Designing an antibody Fv against a DUF3310 domain

A lone arginine stands on a helix in the site discussed here, which it shares with acidic, aromatic and aliphatic side chains. The target was a DUF3310 domain-containing protein from Hyphomicrobiales, possibly just one domain of it. Nothing was measured experimentally, so all structures and binding effects are computational predictions.

Target: MTHRHIDPKGWTLAKIDDVIGYGGLPAWLELRDAVRSDPNLLPKIRRIASHGTKHGEDIDAYRFWLNIADHLEGEHKAKAAPVGE

Starting Fv: VH: EVQLVESGGGVVQPGGSLRLSCAASGFTFSDHYMHWVRQAPGKGLEWVSVIRDYIGRTYYADSVKGRFSISRDDSKNSLYLQMNSLRTEDTALYYCAKSEEIDDDDSGGFYFVLDVWGQGTTVTVSS VL: QSVLTQPPSASGTPGQRVTISCSGSSSKIGDDYVNWYQQLPGTAPKLLIYSNNKRPSGVPDRFSGSKSGTSASLAISGLQSEDEADYYCAADNYNFKWVFGGGTKLTVL

Co-folded model of the target and the binder:
Amino acid sequence: MTHRHIDPKGWTLAKIDDVIGYGGLPAWLELRDAVRSDPNLLPKIRRIASHGTKHGEDIDAYRFWLNIADHLEGEHKAKAAPVGE
Amino acid sequence: EVQLVESGGGVVQPGGSLRLSCAASGFTFSDHYMHWVRQAPGKGLEWVSVIRDYIGRTYYADSVKGRFSISRDDSKNSLYLQMNSLRTEDTALYYCAKSEEIDDDDSGGFYFVLDVWGQGTTVTVSS
Amino acid sequence: QSVLTQPPSASGTPGQRVTISCSGSSSKIGDDYVNWYQQLPGTAPKLLIYSNNKRPSGVPDRFSGSKSGTSASLAISGLQSEDEADYYCAADNYNFKWVFGGGTKLTVL
Repeated sequence: MTHRHIDPKGWTLAKIDDVIGYGGLPAWLELRDAVRSDPNLLPKIRRIASHGTKHGEDIDAYRFWLNIADHLEGEHKAKAAPVGE
Repeated sequence: EVQLVESGGGVVQPGGSLRLSCAASGFTFSDHYMHWVRQAPGKGLEWVSVIRDYIGRTYYADSVKGRFSISRDDSKNSLYLQMNSLRTEDTALYYCAKSEEIDDDDSGGFYFVLDVWGQGTTVTVSS
Repeated sequence: QSVLTQPPSASGTPGQRVTISCSGSSSKIGDDYVNWYQQLPGTAPKLLIYSNNKRPSGVPDRFSGSKSGTSASLAISGLQSEDEADYYCAADNYNFKWVFGGGTKLTVL
């Protein structure tokens, strides 16, 4: 499977689903980095991953990305929190 | 102006092959999923196939799986349908259709619509 | 056979309100968005309603859609002769596979 660079402003729901359900590790890391730069992608990822656990061909990939989304949300909140969080 | 123009239809015997083309213009072709939808004479719409824009994964209706192959060439803004092992029930008008992603903030949902269709190309499978 | 069920025909006279139903399982209609396509005689289908009840630009406000439970409905108020067409409901697909209803032929008497 050939990995393609995706313009950060071009993270459509379809492209995210392609990455999660059918992408390899390089595509997964690109999406992770995109979320670190723009946490507003997290709601899209959660919707796609939740949908994919019901309807996807690789259910484990979608379940894993629900956990990744939780992890990335925690990272973001820790960076924004006052000292001691 | 978004336009989709299908070509390559014709008359073929059962067991034969045809290759349909769809020329796209007026939008960034590589950003969109592309579909084939067919309509047998006097019948309703039947979705045939989709090809994705990022990874290029393909999906097919059960009625054509294993016989039809969808492909795209983003450098030529072109969509293709290779039809093999044709049957009389494949006789139809074949439409090319463009997907549009809908991000519905009100419901929090997302989905796709087929917002632009071509005029179709006719495939007739008969002896 | 279609997973989404529509009546094969509907009719009305000019000025009337007509509704066209679309029914499916709770997993198809209840979980998914319904959209409607209009196909005028001899032409390609055109998107008429999206997101259950929204109109694309250029579609008159006399066309409206609704969804309740496992059923969706297209309503046409102020029926006009140019509304004579085939109407298809469609649900969002799993893995982007599309499902169309069987279609309803609307006759304006």

Numbering is sequential along each chain. Antibody residues carry VH or VL, and all others belong to the target. Each design was built on, and compared with, the best design so far.

Design 1 combined VH Y33V in CDR-H1 with VH Y59F in CDR-H2 and was strongly favored by the calculation. The starting Fv had no reliable placement on the target, but now VH Val33 grazed Ala14 and VH Phe59 rested against Tyr22. Such sparse contacts hardly explain the gain, though shedding bulk and hydroxyls may have let the loops settle. Both changes were kept.

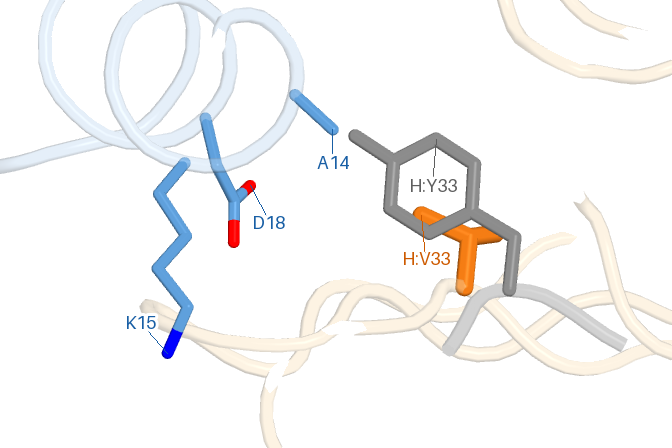
VH Y33V near target Ala14, Lys15 and Asp18, with the old side chain gray, the new one orange and target residues blue. Throughout, dashed lines are the polar contacts of just the one model drawn; the discussion ignores those that don't recur across predictions.

Design 2, with VH R52E, I55E and F59Y, was predicted to impair binding severely, and no dependable pose remained. VH Arg52 had formed a salt bridge with Asp17, VH Ile55 had covered Asp18, Val19, Tyr22 and Gly23, and VH Phe59 had touched Tyr22. Two new carboxylates facing two aspartates were probably repelled.

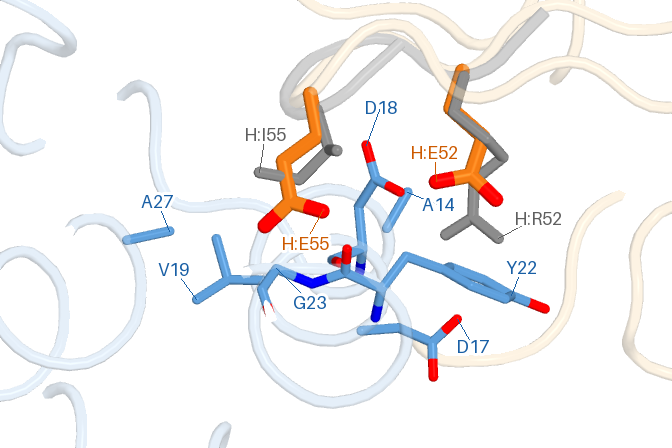
VH I55E and R52E laid onto the earlier pose, near target Asp17, Asp18, Val19 and Tyr22.

In design 3, VH E101V and I102E with VL Y94S were expected to reduce affinity. VH Val101 still met Leu13 but could not make the glutamate's hydrogen bond to its backbone, a plausible cost. VH position 102 lost a faint contact with Arg47, and VL Ser94 traded ring packing on His51, His55 and Gly56 for a hydrogen bond to the His55 backbone.

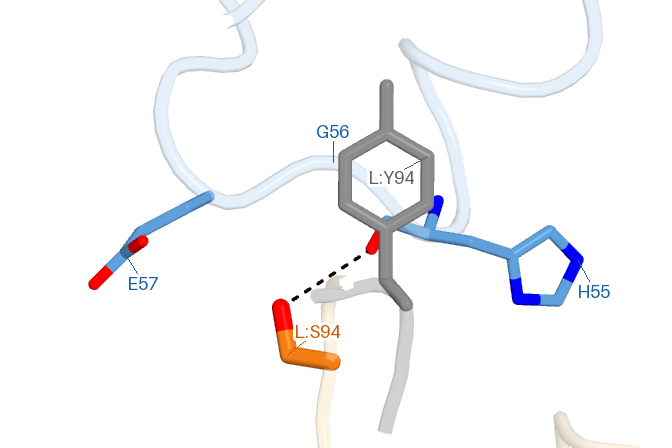
VL Y94S near target His55, Gly56 and Glu57, with the old binder laid onto the new pose.

The calculation disfavored design 4, which carried VH Y54I and G109A with VL F96S. VH Tyr54 had lain against Trp11, Lys15, Asp18 and Val19 and hydrogen-bonded to Glu30, whereas the shorter, nonpolar isoleucine met only Met1 and Lys15. VH Ala109 lost the glycine's backbone hydrogen bond to Arg47, and VL Ser96 no longer reached Ala14.

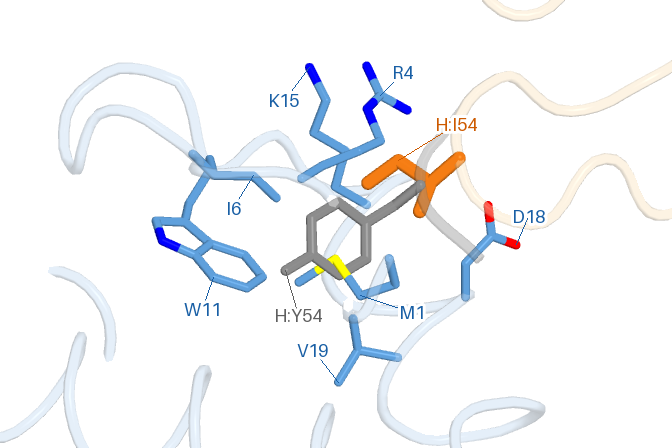
VH Y54I among target Met1, Trp11, Lys15, Asp18 and Val19.

VH R52D, I55G and F112Y made up design 5, which was expected to reduce affinity sharply. The Fv had no convincing pose. An acid again replaced the arginine beside Asp17, glycine removed the hydrophobic cover over Val19, and a hydroxyl was added to the ring that had met Ala14. Any of these could have contributed.

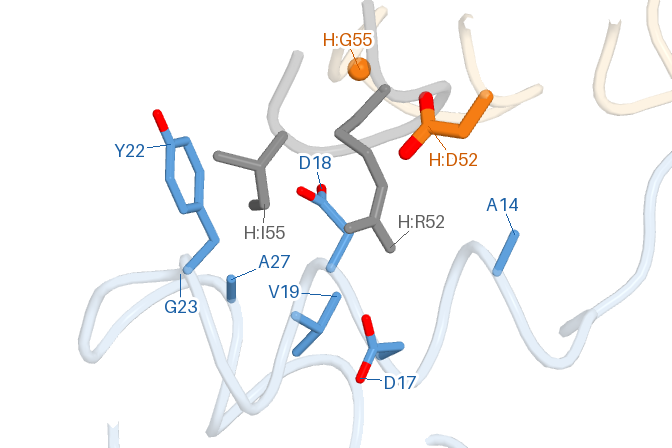
VH I55G and R52D with target Asp17, Asp18, Val19 and Tyr22.

Design 6 tried VH D31G, D53N and Y54I and was heavily disfavored by the calculation. VH Gly31 gave up a salt bridge to Lys15, and VH Ile54 again missed Trp11 and Glu30. VH Asn53 removed a negative charge near Asp18 but also lost its packing on Lys15, so any relief from repulsion was apparently outweighed.

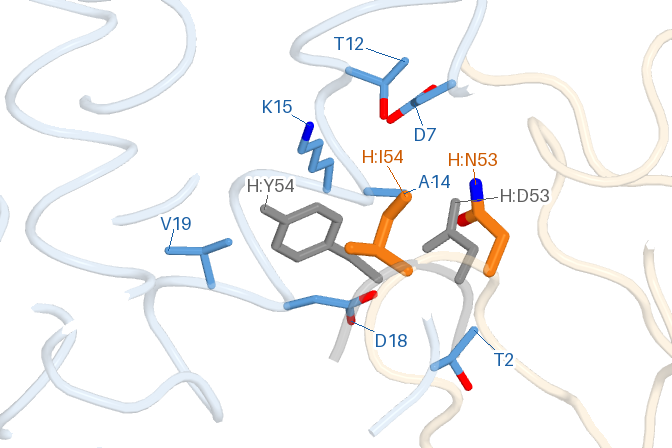
VH Y54I and D53N near target Ala14, Lys15, Asp18 and Val19.

For design 7, VH R52N with VL D31L and Y94F was predicted to impair binding. VH Asn52 still touched Asp18 but lacked the arginine's salt bridge to Asp17 and hydrogen bond to the Ala14 backbone, suggesting that a neutral amide served this acidic patch less well. VL Leu31 lost contact with His55, while VL Phe94 shifted toward Asp17 and Ile48.

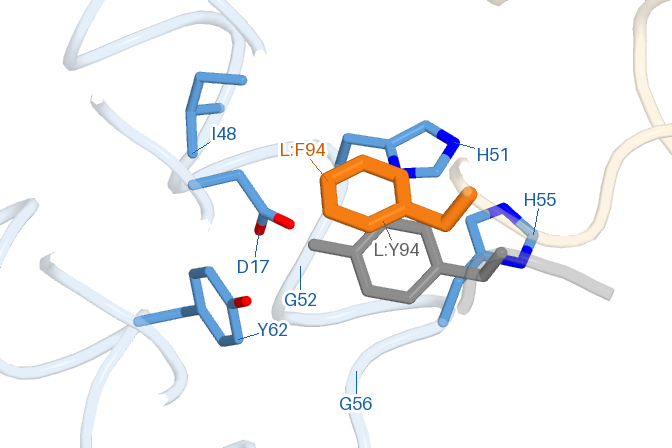
VL Y94F near target Asp17, Ile48, His51 and His55.

Design 8 brought together VH H32Y and F110Y with VL F96S and was expected to enhance affinity. In CDR-H3, VH Tyr110 kept the phenylalanine's packing on Leu13, Asp17 and Ile48, exchanged His51 for Ala14, and added a hydrogen bond to Asp17. VH Arg52 switched its salt bridge from Asp17 to Asp18, and VH Arg57 engaged Asp18 and Tyr22. Neither VH Tyr32 nor VL Ser96 made a lasting contact, so the new hydroxyl at VH 110 is a plausible, though untested, explanation. All three changes were carried forward.

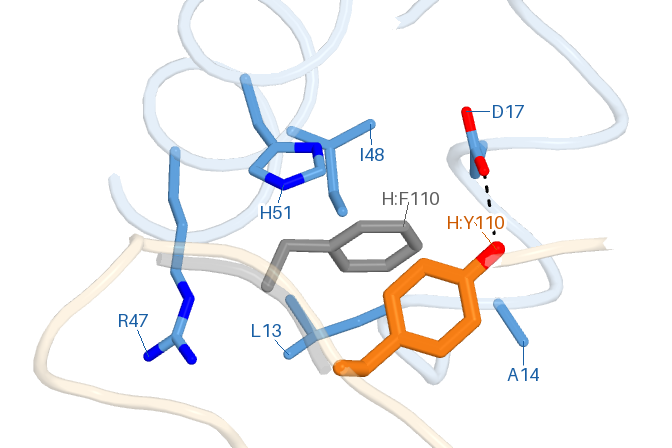
VH F110Y among target Leu13, Ala14, Asp17 and Ile48.

With VH D103N, D105S and Y110M, design 9 was predicted to impair binding greatly. VH Met110 retained much of the packing but could not hydrogen-bond to Asp17 as the tyrosine had. VH Ser105 lost the aspartate's salt bridge to Arg47, and VH Asn103 drifted off Leu13. Polar anchors on both sides of the loop's footprint thus went together.

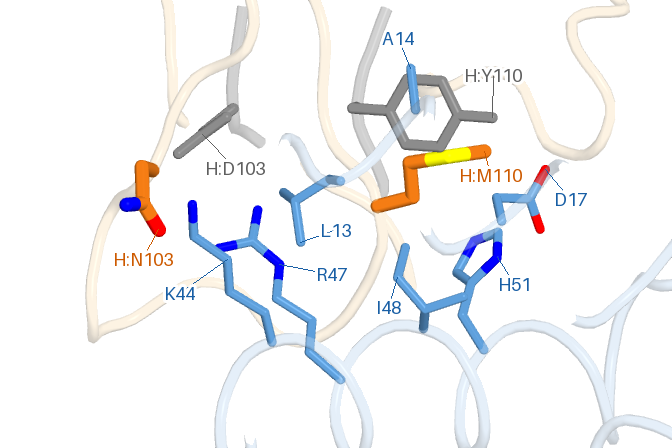
VH Y110M and D103N near target Leu13, Asp17, Arg47 and Ile48.

Design 10 paired VH D104Y with Y110T, and the calculation strongly disfavored it. VH Tyr104 preserved the backbone hydrogen bond to Arg47, but VH Thr110 reached only Leu13, its hydroxyl presumably on too short a side chain to find Asp17. VH Asp105, Gly108 and Gly109 also lost their bonds to Arg47.

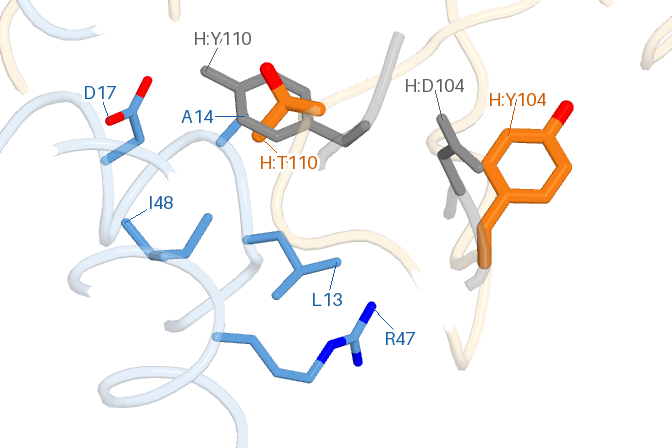
VH Y110T and D104Y near target Leu13, Asp17 and Arg47.

VH D31T, R57T and D103N, in design 11, were expected to reduce affinity. VH Thr31 gained packing and a backbone hydrogen bond at Lys9, and VH Asn103 stayed on Leu13. The likelier cost was VH Thr57, which still touched Tyr22 but lost the arginine's hydrogen bond to it and the salt bridge to Asp18.

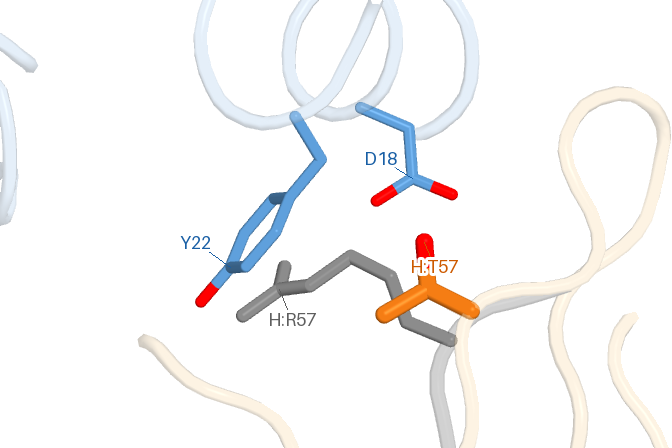
VH R57T beside target Asp18 and Tyr22.

Design 12 carried VH R57Y, D105N and G108A and was predicted to impair binding. Like threonine, VH Tyr57 packed against Tyr22 without replacing the arginine's polar bonds. VH Asn105 and Ala108 only brushed Arg47, where there had been a salt bridge and a backbone hydrogen bond. Losing charge pairs in two loops probably mattered.

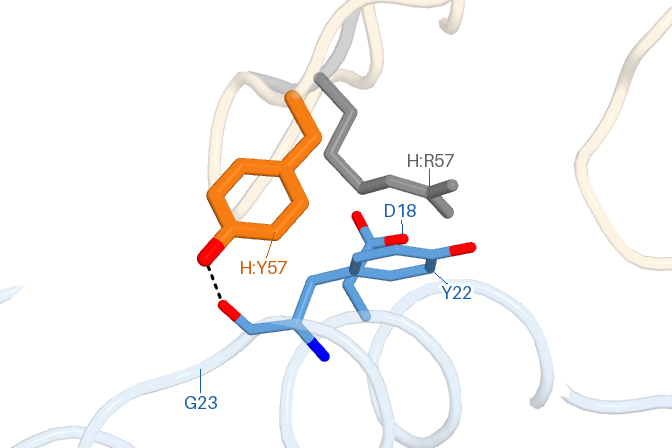
VH R57Y near target Asp18, Tyr22 and Gly23.

A large drop in affinity was expected for design 13, with VH D31Y, Y54M and Y110V. The pose moved, and VH Tyr31 settled on Asp7 and Pro8. VH Met54 and Val110 kept some hydrophobic contact, but the tyrosines' hydrogen bonds to Glu30 and Asp17 were gone, suggesting that packing alone was insufficient.

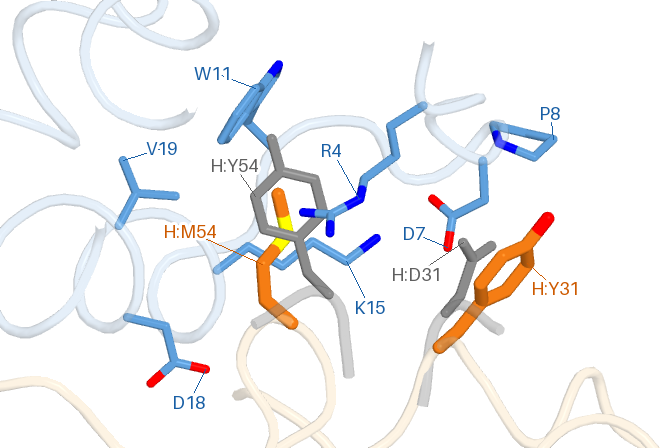
VH Y54M and D31Y near target Asp7, Pro8, Lys15 and Val19.

Design 14, containing VH R52S, Y54F and D104S, was disfavored by the calculation. VH Ser52 offered Asp18 a hydrogen bond in place of a salt bridge, and VH Phe54 kept the ring contacts with Lys15 and Val19 but had no hydroxyl for Glu30. VH Ser104 lost its backbone bond to Arg47, and the VH Asp105 salt bridge went too, so the cost could not be assigned to one change.

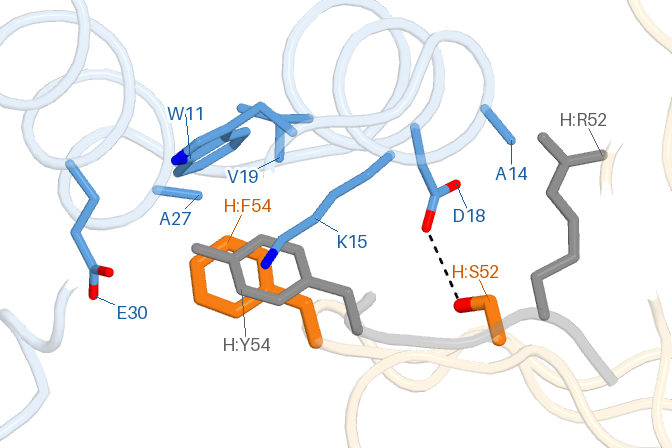
VH Y54F and R52S near target Lys15, Asp18, Val19 and Glu30.

In design 15, VH T28V and D103V left predicted binding about unchanged. VH position 28 stayed clear of the target, and VH Val103 met Leu13 as the aspartate had, so that charge seemed dispensable. VH Gly108 and Gly109 lost their backbone bonds to Arg47 at no evident net cost. The changes were not kept.

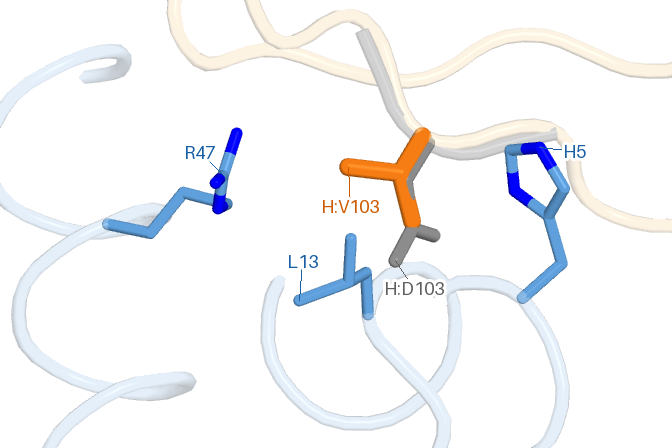
VH D103V near target His5, Leu13 and Arg47.

Design 16 combined VH D31S and D103P with VL Y94W and was predicted to improve binding. Where the aspartate had only grazed Lys9, VH Ser31 packed against it and hydrogen-bonded to Asp7, which a carboxylate would tend to repel. VH Thr28 now met Pro8. VH Pro103 stayed on Leu13 and may have stiffened the loop, while VL Trp94 lost the tyrosine's contacts with His51 and His55. No change was tested alone, and all three were kept.

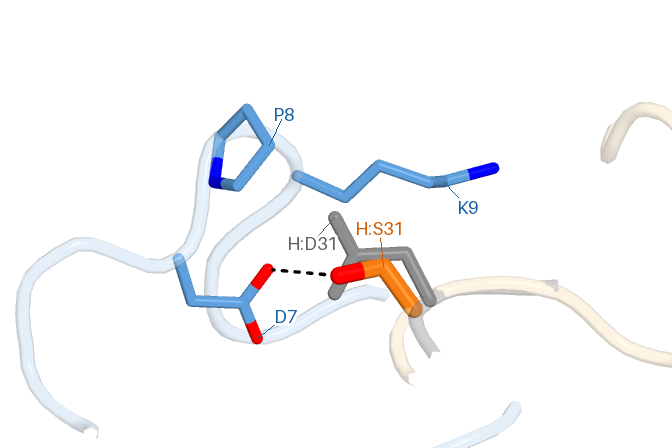
VH D31S beside target Asp7, Pro8 and Lys9.

Design 16 was the best overall, strongly favored by the calculation over the start and with a confidently modelled interface. It carried VH D31S, H32Y, Y33V, Y59F, D103P and F110Y, plus VL Y94W and F96S.

Final Fv: VH: EVQLVESGGGVVQPGGSLRLSCAASGFTFSSYVMHWVRQAPGKGLEWVSVIRDYIGRTFYADSVKGRFSISRDDSKNSLYLQMNSLRTEDTALYYCAKSEEIPDDDSGGYYFVLDVWGQGTTVTVSS VL: QSVLTQPPSASGTPGQRVTISCSGSSSKIGDDYVNWYQQLPGTAPKLLIYSNNKRPSGVPDRFSGSKSGTSASLAISGLQSEDEADYYCAADNWNSKWVFGGGTKLTVL

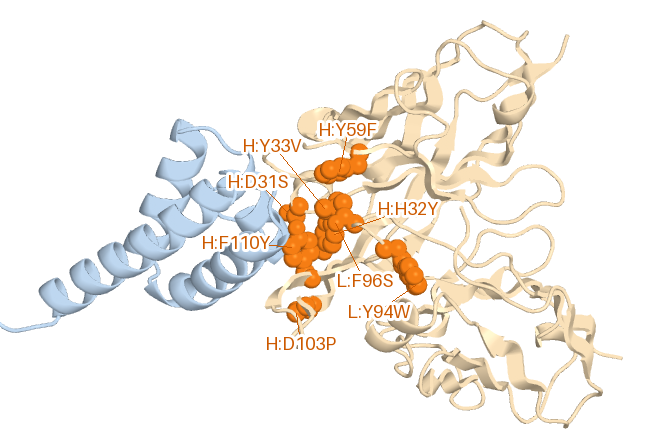
The final complex, with the target pale blue, the binder pale orange and side chains that differ from the start as orange spheres.

The predictions favored an interface carried by VH, chiefly CDR-H2 and CDR-H3, although these preferences are inferred from changes made in groups. They favored arginines at VH 52 and 57 facing Asp18, with hydrophobic VH Ile55 over Val19. They also favored tyrosines at VH 54 and 110, each combining ring packing with a hydrogen bond, to Glu30 and Asp17 respectively. Arg47 was best met by VH Asp105 and the neighboring backbone, and the Leu13 backbone by VH Glu101. At the edges, small polar serine suited VH 31, and VH 103 accepted valine or proline against Leu13.

The calculations argued against acids at VH 52 or 55, against neutralizing VH Arg52, Arg57 or Asp105, and against replacing the tyrosines at VH 54 and 110 with side chains that pack but cannot reach their acidic partners.